A leucine sits on a short helix of this target, offering a patch of hydrocarbon among serine, threonine and asparagine neighbors. The protein is a helix-turn-helix transcriptional regulator from Micrococcales, and the sequence used here may be just one domain of it.

The target is: MPDSSTTPRGRTGRGDAPSPIRCHLDEVLAARGMTLTELSREAGISVTNLSLLKNNHVRAIRYSTLEALCRVLDCQPGDLLTHLADGEDPA

The starting binder, a helical miniprotein of 64 residues, is: SDFDEVARSKSREEIKEDLRDAMEYFGVGPDGLRRMLEAAMKGQASEETQRIFRSVMADIKAEQ

In silico complex, binder last:
């Protein structure tokens, strides 16, 4: 288990750092040929909020949003969100 | 893009309401949301759409 090499550095303002949790909504939508607008309609979540969730600069997602996304996309929370290891680049 | 569709289909007031909801949803202020929007729209949304969202964000910030 690494211990000292993961030094936190709040470089660009403490609360503005990119989330270490990546949202894969873009990839899931592409795999199903579904548009974000269709998802918005089916899940009842604004296109604006869904578009922002795709961006790794968000700090939160509501459990109600997760439930709706999983139900509409027929997936699990782990398909939508992963914890990125240091320096990992998912393709 | 999805932002282009929002700008085409929603009134300015509806977009403003969406962005206020987004600020509450994500726990960010106007500057934080503006930066999130700029990142999300880069390379995807038309310049007109980006201008519309930027303009609405400026109105929201001026209300503070």
């Amino acid at each position: 288990m690494p211990d000292s090499s993961t030094t936190p550095r709040g470089r660009t303002g403490r609360g503005d750092a990119p989330s270490p949790i990546r949202c894969h909504l873009d990839e899931v939508l592409a795999a199903r040929g579904m548009t974000l607008t269709e998802l918005s309609r089916e899940a009842g979540i604004s296109v604006t909020n869904l578009s922002l969730l795709k961006n790794n600069h968000v700090r939160a997602i509501r459990y109600s949003t997760l439930e709706a996304l999983c139900r509409v996309l027929d997936c699990q929370p782990g398909d939508l969100l992963t914890h990125l290891a240091d320096g990992e680049d998912p393709a | 893009s999805d932002f282009d569709e929002v700008a085409r289909s929603k009134s300015r007031e509806e977009i403003k309401e969406d962005l206020r909801d987004a600020m509450e949803y994500f726990g960010v202020g106007p500057d934080g949301l503006r930066r999130m929007l700029e990142a999300a729209m880069k390379g995807q949304a038309s310049e007109e759409t980006q201008r519309i969202f930027r303009s609405v964000m400026a109105d929201i910030k001026a209300e503070q």

All the structures and binding changes here are computational predictions, and none has been confirmed by measurement.

That leucine is the target's Leu52, and the binder initially meets it with Phe26, Met36 and Leu37. The binder's first helix lies against target Val47 and Ser51, while its second reaches target Asn49, Arg62 and Thr65. Each step makes replacements in the binder and is compared with the parent, the best design so far.

We begin with Val6Arg, Asp21Leu, Phe26Leu and Ala40Ile. Val6 rests on the target's Val47, Asp21 hydrogen-bonds to its Asn49, Phe26 nestles among its Asn49, Leu52, Leu53 and Val58, and Ala40 grazes its Leu52 and Asn55. Does this set compromise binding? Yes, severely, by prediction. The variant has no reliable placement on the target, so its contacts cannot be read and no single replacement can be blamed.

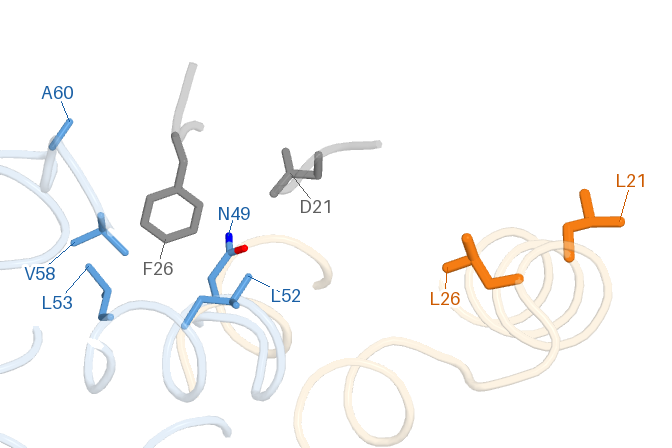
Phe26Leu and Asp21Leu, overlaid on the parent's pose near target Asn49, Leu52, Leu53 and Val58, with old side chains gray, new ones orange and target residues blue. The close-ups each come from a single predicted structure, whose polar contacts are dashed; a bond that most other predictions lack is treated as absent in the text.

Next come Asp2Phe, Val6Glu, Ser9Lys and Asp18Glu. Asp2 lies against target Leu36 and Val47, Val6 against Val47, and Asp18 brushes target Ser46 and Thr48; Ser9 has no lasting contact. How is predicted binding affected? It isn't, really. Phe2 settles on the target's Val47, Thr48 and Ser51, and Glu18 hydrogen-bonds to Thr48. But Glu6 only skims that threonine, Lys9 finds no partner, and Asp21 loses its hydrogen bond. Gains and losses may cancel, and the parent stays.

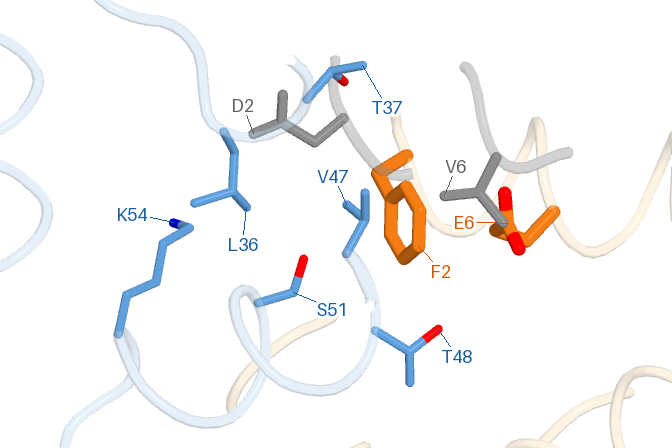
Asp2Phe and Val6Glu beside target Leu36, Val47, Thr48 and Ser51.

Should Val6Ile, which enlarges the first-helix side chain resting on target Val47, go into an affinity-maturation round? Yes; it is predicted to boost binding, and the variant becomes the parent. Ile6 keeps Val47 and also reaches target Thr48, against which the binder's Asp18 now packs too. The extra carbon probably fills a small gap between nonpolar groups.

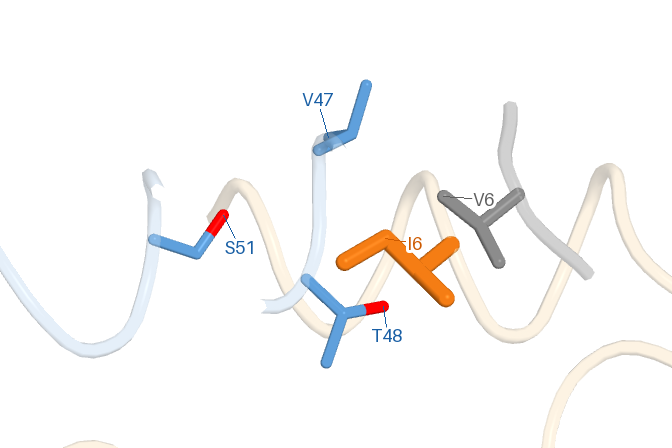
Val6Ile with target Val47, Thr48 and Ser51.

Asp21, on the second helix, hydrogen-bonds to target Asn49. Does Asp21Leu by itself favor or disfavor binding? It disfavors it in the model and is dropped. Leu21 scarcely reaches Asn49, and the binder's Tyr25 loses its hydrogen bond to target Thr65. Leucine is similar in shape to aspartate but cannot accept a hydrogen bond, so it is probably a poor match for this polar patch.

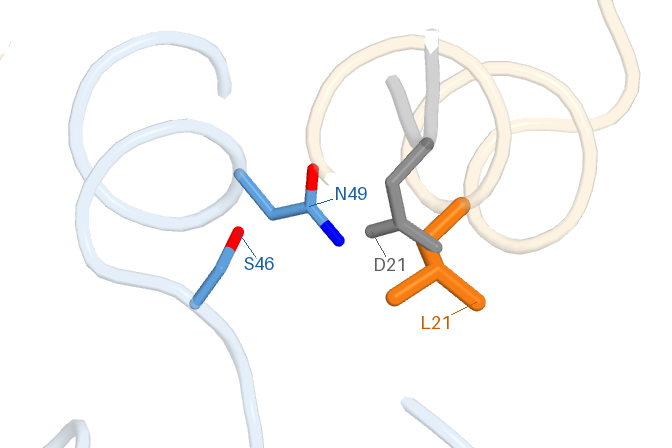
Asp21Leu near target Ser46 and Asn49.

Now take Ile6Leu, Phe26Leu, Leu37Tyr and Gln44Asn. Ile6 covers target Val47 and Thr48, and Phe26 meets target Asn49, Leu52 and Val58. Leu37 and Gln44 lightly touch the target's Leu52 and Asn55, respectively. Is binding compromised? Yes, the predicted loss is large, and again no trustworthy complex emerges. Both such results include Phe26Leu, which casts suspicion on losing the ring without proving it responsible.

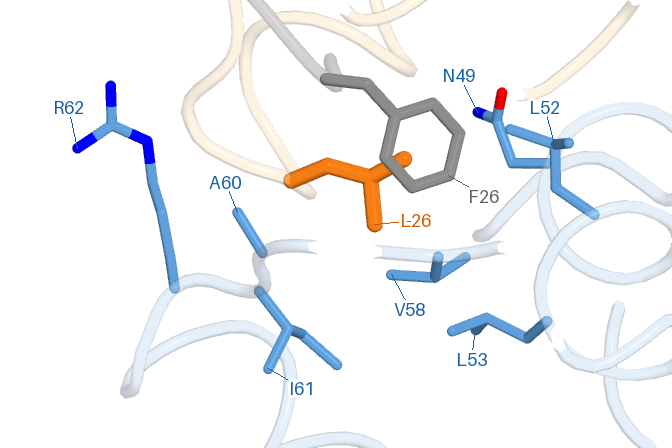
Phe26Leu among target Asn49, Leu52, Leu53 and Val58.

In this parent, Asp2 touches target Leu36 and forms a salt bridge with target Lys54. Tyr25 leans on the target's Asn49 and Arg62 and hydrogen-bonds to its Thr65. How do Asp2Glu and Tyr25His affect binding? Very positively, in the prediction, and both are carried forward.

Glu2 keeps the salt bridge and adds a hydrogen bond to target Ser51. His25 retains the Thr65 bond, packs against target Ile45, Asn49 and Thr65, and forms a backbone-to-backbone hydrogen bond with Arg62. The binder's Asp18 gains contact with target Ser46 and a backbone hydrogen bond involving Asn49, while Asp21 loses its own bond to Asn49. A smaller ring may let the backbones approach, and a longer acid may reach further, but the credit cannot be divided.

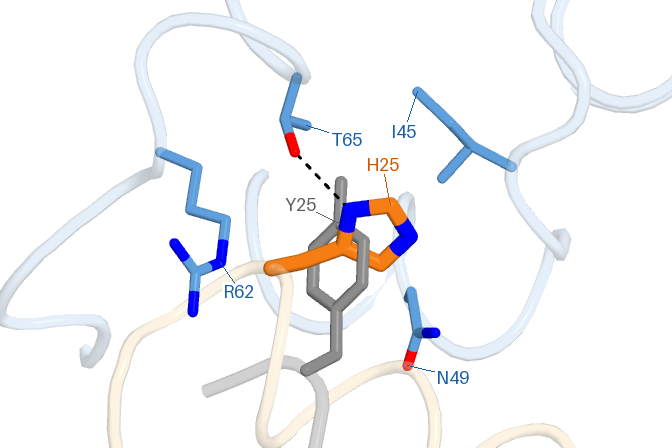
Tyr25His with target Ile45, Asn49, Arg62 and Thr65.

Consider Lys10Arg, Leu19Ala, Asp21Asn and Ala40Gly. Ala40 sits against target Asn55, while the others make only glancing contacts: Lys10 with target Ser46, Val47 and Thr48, Leu19 with Thr48, and Asp21 with Asn49. Are these worth taking into maturation? No; they appear to undermine predicted binding badly.

Arg10 and Asn21 remain peripheral, Ala19 loses touch, and Gly40 just grazes target His57. The binder's His25 comes off Asn49, though Phe26 gains target Ile61. These shifts seem small for such a loss. Glycine may destabilize the third helix, and trimming Leu19 may loosen the binder's own fold.

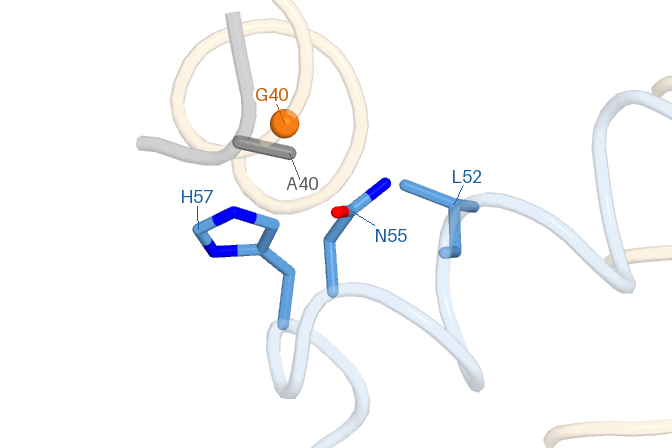
Ala40Gly near target Leu52, Asn55 and His57.

The following step combines Phe3Tyr, Asp21Gln, Phe26Tyr and Gln44Ser. Phe3 lies on target Ser51 and Leu52, and Phe26 on target Asn49, Leu52, Leu53 and Val58. Asp21 brushes Asn49, and Gln44 hydrogen-bonds to target Asn55. Does the set favor or disfavor binding? It is computed to disfavor it.

Tyr3 hydrogen-bonds to Ser51 but leaves Leu52, while Tyr26 bonds to the Asn49 backbone and trades Leu53 for target Ile61. Gln21 stays marginal and Ser44 loses contact. Around Asn55, the binder's Glu2 gains a hydrogen bond as Ala40 moves to target His57. The new hydroxyl bonds may not repay the lost hydrophobic packing.

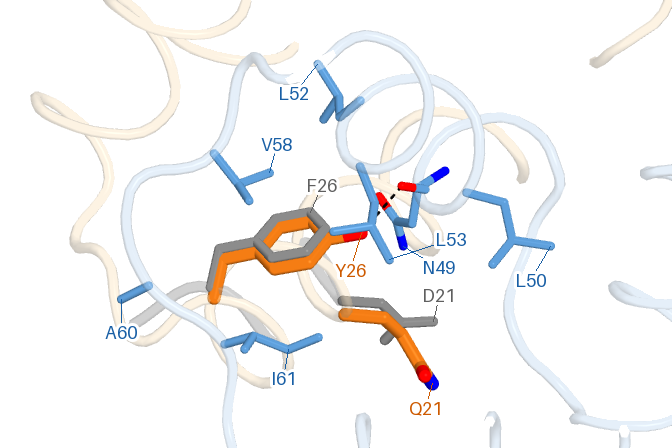
Phe26Tyr and Asp21Gln around target Asn49, Leu52, Leu53, Val58 and Ile61.

Then come Glu17Asp, His25Glu, Gly27Asp and Met36Ile. Glu17 and Gly27 have no regular partners, His25 holds target Ile45, Asn49, Arg62 and Thr65, and Met36 rests on target Leu52 and Val58. Do these compromise binding? They don't; they are predicted to strengthen it, and all four enter the parent.

Glu25 forms a salt bridge with Arg62 and hydrogen-bonds to its backbone and to Thr65. The binder's Asp21 also pairs with Arg62 and recovers its Asn49 bond. Ile36 lies on target His57 and Val58, Asp27 skims target Ala60, and Asp17 stays clear. Glu2 loses its Ser51 bond, and Asp18 its links to Ser46 and Asn49. Two acids around one arginine offer a plausible explanation, though no replacement is isolated.

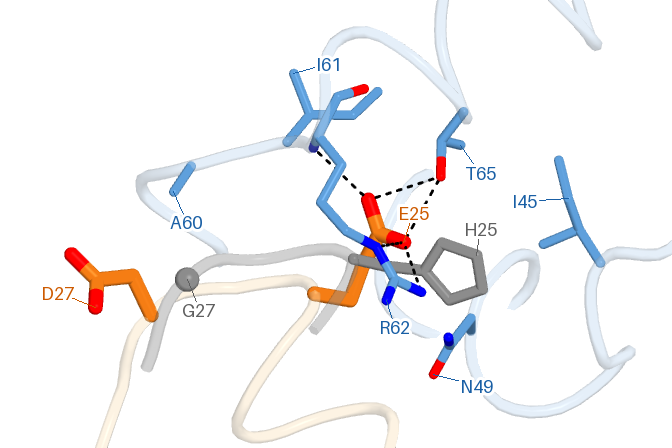
His25Glu and Gly27Asp with target Asn49, Ala60, Arg62 and Thr65.

Phe3 still covers target Ser51 and Leu52, and Asp18 now both packs against and hydrogen-bonds to target Thr48. How does binding respond to Phe3His with Asp18Tyr? Negatively, the model says. His3 only brushes the target's Ser51, Leu52 and Asn55, Tyr18 touches Thr48 without a hydrogen bond, and the binder's Gln44 lets go of Asn55. Poorer nonpolar cover and the missing Thr48 bond could both contribute.

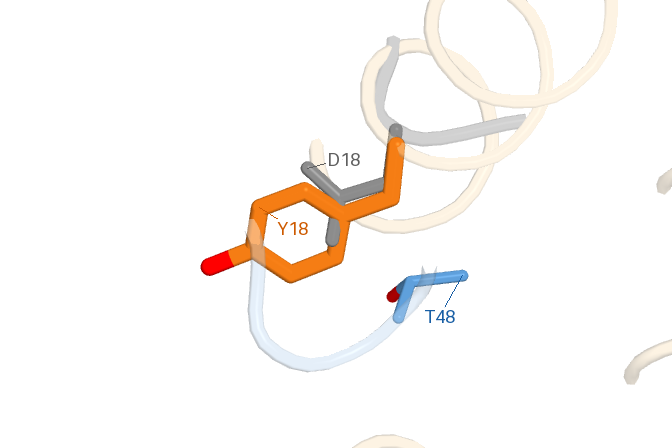
Asp18Tyr beside target Thr48, with the parent overlaid on the variant's pose.

Should Ala40Asn, at the third-helix position that rests on target Asn55, join a maturation round? It is optional; predicted binding seems unaffected, and the parent is kept. Asn40 hydrogen-bonds to Asn55 and meets target Leu52 and His57. However, the binder's Gln44 loses its bond to Asn55 and Glu2 stops packing against target Lys54, so this looks like an even exchange.

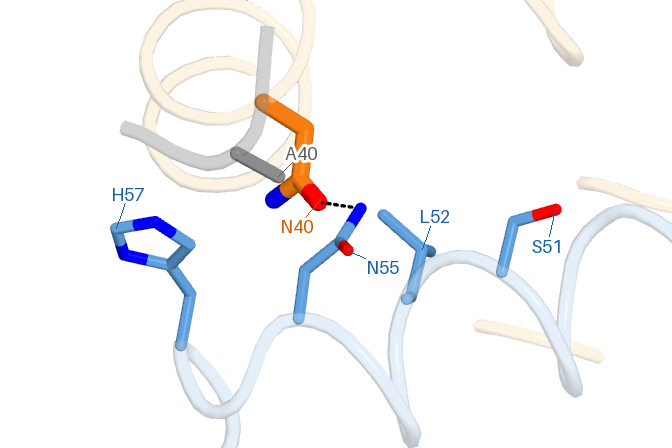
Ala40Asn with target Ser51, Leu52, Asn55 and His57.

Phe3Asp and Lys10Glu replace the ring on target Ser51 and Leu52 and a loop lysine that skirts target Ser46 and Thr48. Does the pair favor or disfavor binding? It strongly disfavors it in the prediction. Asp3 hardly reaches Ser51, Glu10 contacts nothing consistently, and the binder shifts position. Its Ile6 leaves Thr48, and both salt bridges to target Arg62 vanish. Phe3 may help register the whole interface, although the charge reversal at position 10 could also matter.

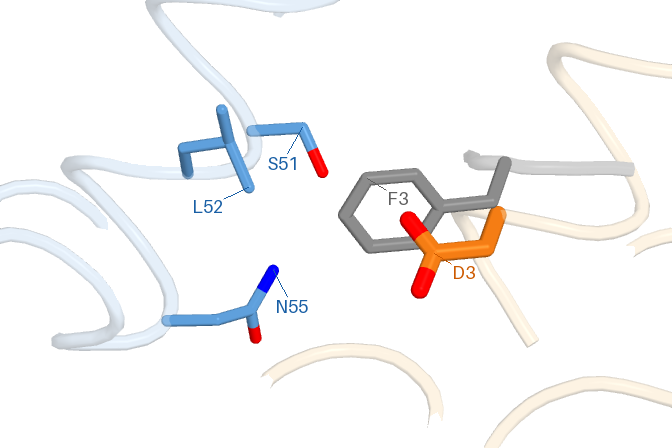
Phe3Asp near target Ser51, Leu52 and Asn55.

Ile6 spans target Val47 and Thr48, and Phe26 fills the space by target Asn49, Leu52, Leu53 and Val58. Do Ile6Thr and Phe26Ala compromise binding? Yes, the computed penalty is large. Thr6 keeps only faint contact with its partners, and Ala26 retains just Val58. The binder's Asp18 slips from Thr48 to target Ser46. Shrinking two hydrophobic side chains probably leaves gaps that small adjustments nearby cannot fill.

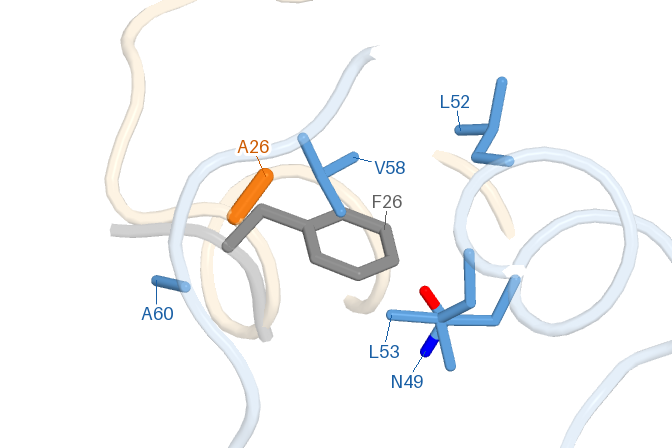
Phe26Ala amid target Asn49, Leu52, Leu53 and Val58.

Asp18 hydrogen-bonds to target Thr48 in the parent, whereas the binder's Arg54, on the fourth helix, has no persistent target contact. How is binding affected by Asp18Met and Arg54Lys? Negatively, according to the prediction. Met18 lies against Thr48 without the hydrogen bond, and the new lysine stays out of contact. As with tyrosine here, packing alone seems a poor substitute for a carboxylate, though neither was tried singly.

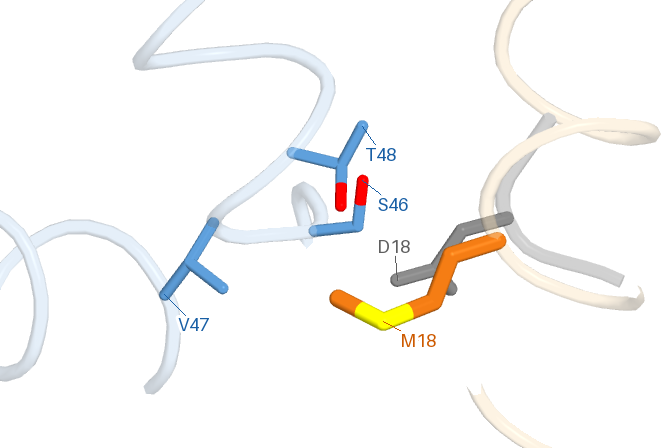
Asp18Met beside target Ser46, Val47 and Thr48.

Should Gln44Ser, on its own, go into maturation in place of the loop glutamine that hydrogen-bonds to target Asn55? It can be taken or left, since modeled binding is about the same, and the parent stands. Ser44 makes no lasting contact. A hydrogen bond at the rim, where water competes for both partners, is probably worth little.

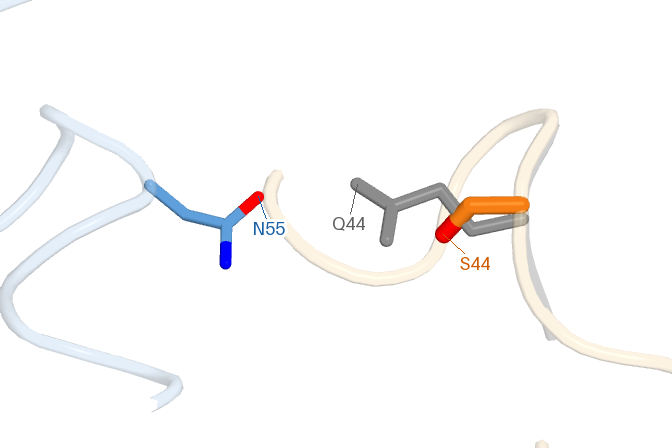
Gln44Ser near target Asn55.

Glu25 pairs with target Arg62, hydrogen-bonds to target Thr65 and touches target Asn49, while Ala40 rests on target Asn55. Do Glu25Met and Ala40Leu favor or disfavor binding? They are predicted to do neither and are not kept.

Met25 packs against the target's Ile45, Asn49 and Thr65 and makes the backbone-to-backbone bond with Arg62, and Leu40 covers target Asn55 and His57. Both Arg62 salt bridges disappear, as does Asp21's bond to Asn49, but Glu2 and Asp18 regain their earlier hydrogen bonds. This resembles the His25 arrangement, suggesting that the target accepts more than one solution here.

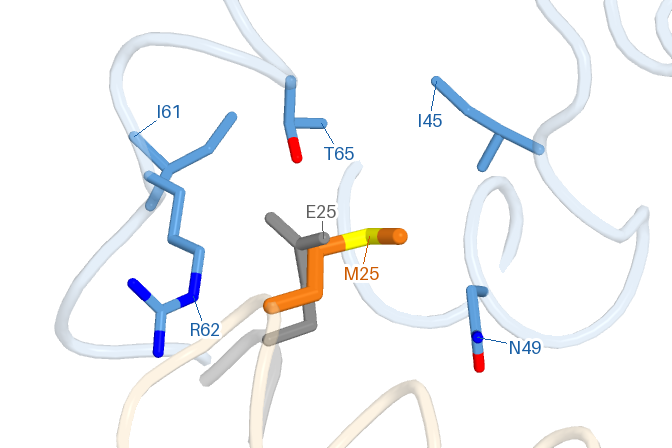
Glu25Met with target Ile45, Asn49, Arg62 and Thr65.

The binder's Arg35, on the third helix, sits close to another positive charge, target Arg14. Does Arg35Leu compromise binding? No, predicted binding is intact, though no better, so the arginine stays. Leu35 removes the like-charge pairing and makes no regular contact. The repulsion was probably mild, since the target's arginine lies on a loop that may be free to move.

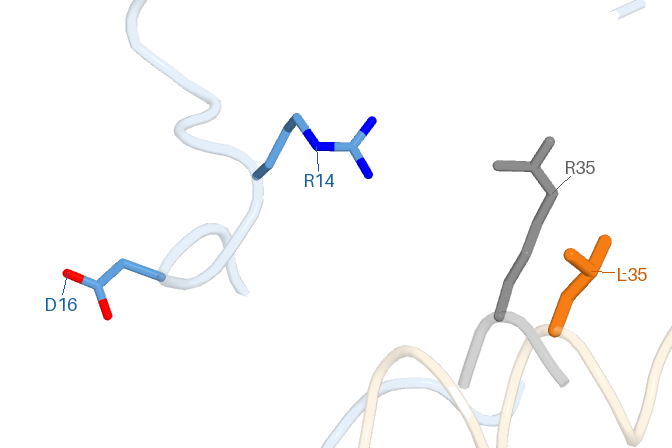
Arg35Leu near target Arg14 and Asp16.

The best design overall carries Asp2Glu, Val6Ile, Glu17Asp, Tyr25Glu, Gly27Asp and Met36Ile. It is predicted to bind far better than the starting design, with a confidently modeled interface.

Its sequence is: SEFDEIARSKSREEIKDDLRDAMEEFDVGPDGLRRILEAAMKGQASEETQRIFRSVMADIKAEQ

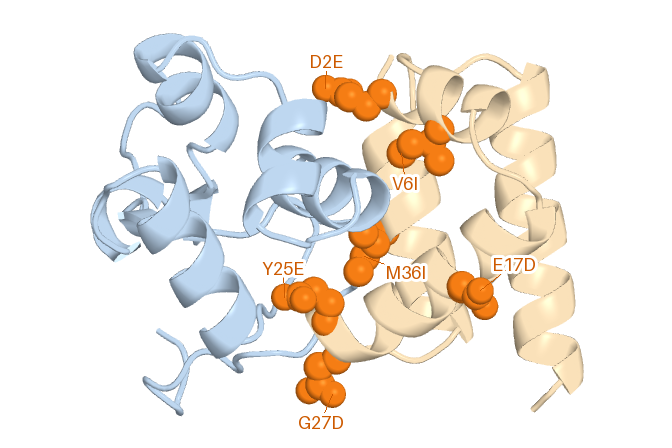
The final complex, with the target pale blue, the binder pale orange and side chains that differ from the start shown as orange spheres.

For this target, the predictions favor a hydrophobic center with well-placed acids around it. The center has binder Phe3 on target Ser51 and Leu52, and binder Phe26 among target Asn49, Leu52, Leu53 and Val58. Every variant that changed either ring fared worse, although each carried other replacements. Isoleucine at position 6, spanning target Val47 and Thr48, is the one gain traced to a single replacement. Binder Ile36 and Leu37 extend the nonpolar surface over target His57, Val58 and Leu52.

Around that center, the models favor Glu2 facing target Lys54, Asp18 at target Thr48, and Asp21 by target Asn49 and Arg62. Position 25 does well with glutamate, histidine or methionine, each reaching target Thr65 and the Arg62 backbone. Positions 35 and 44 tolerate change, and position 40 accepts asparagine or leucine.

The predictions argue against leucine at position 21 and, less directly, against shrinking the central hydrophobic residues or making them polar, trading Asp18 for a bulky uncharged side chain, or putting glycine at position 40.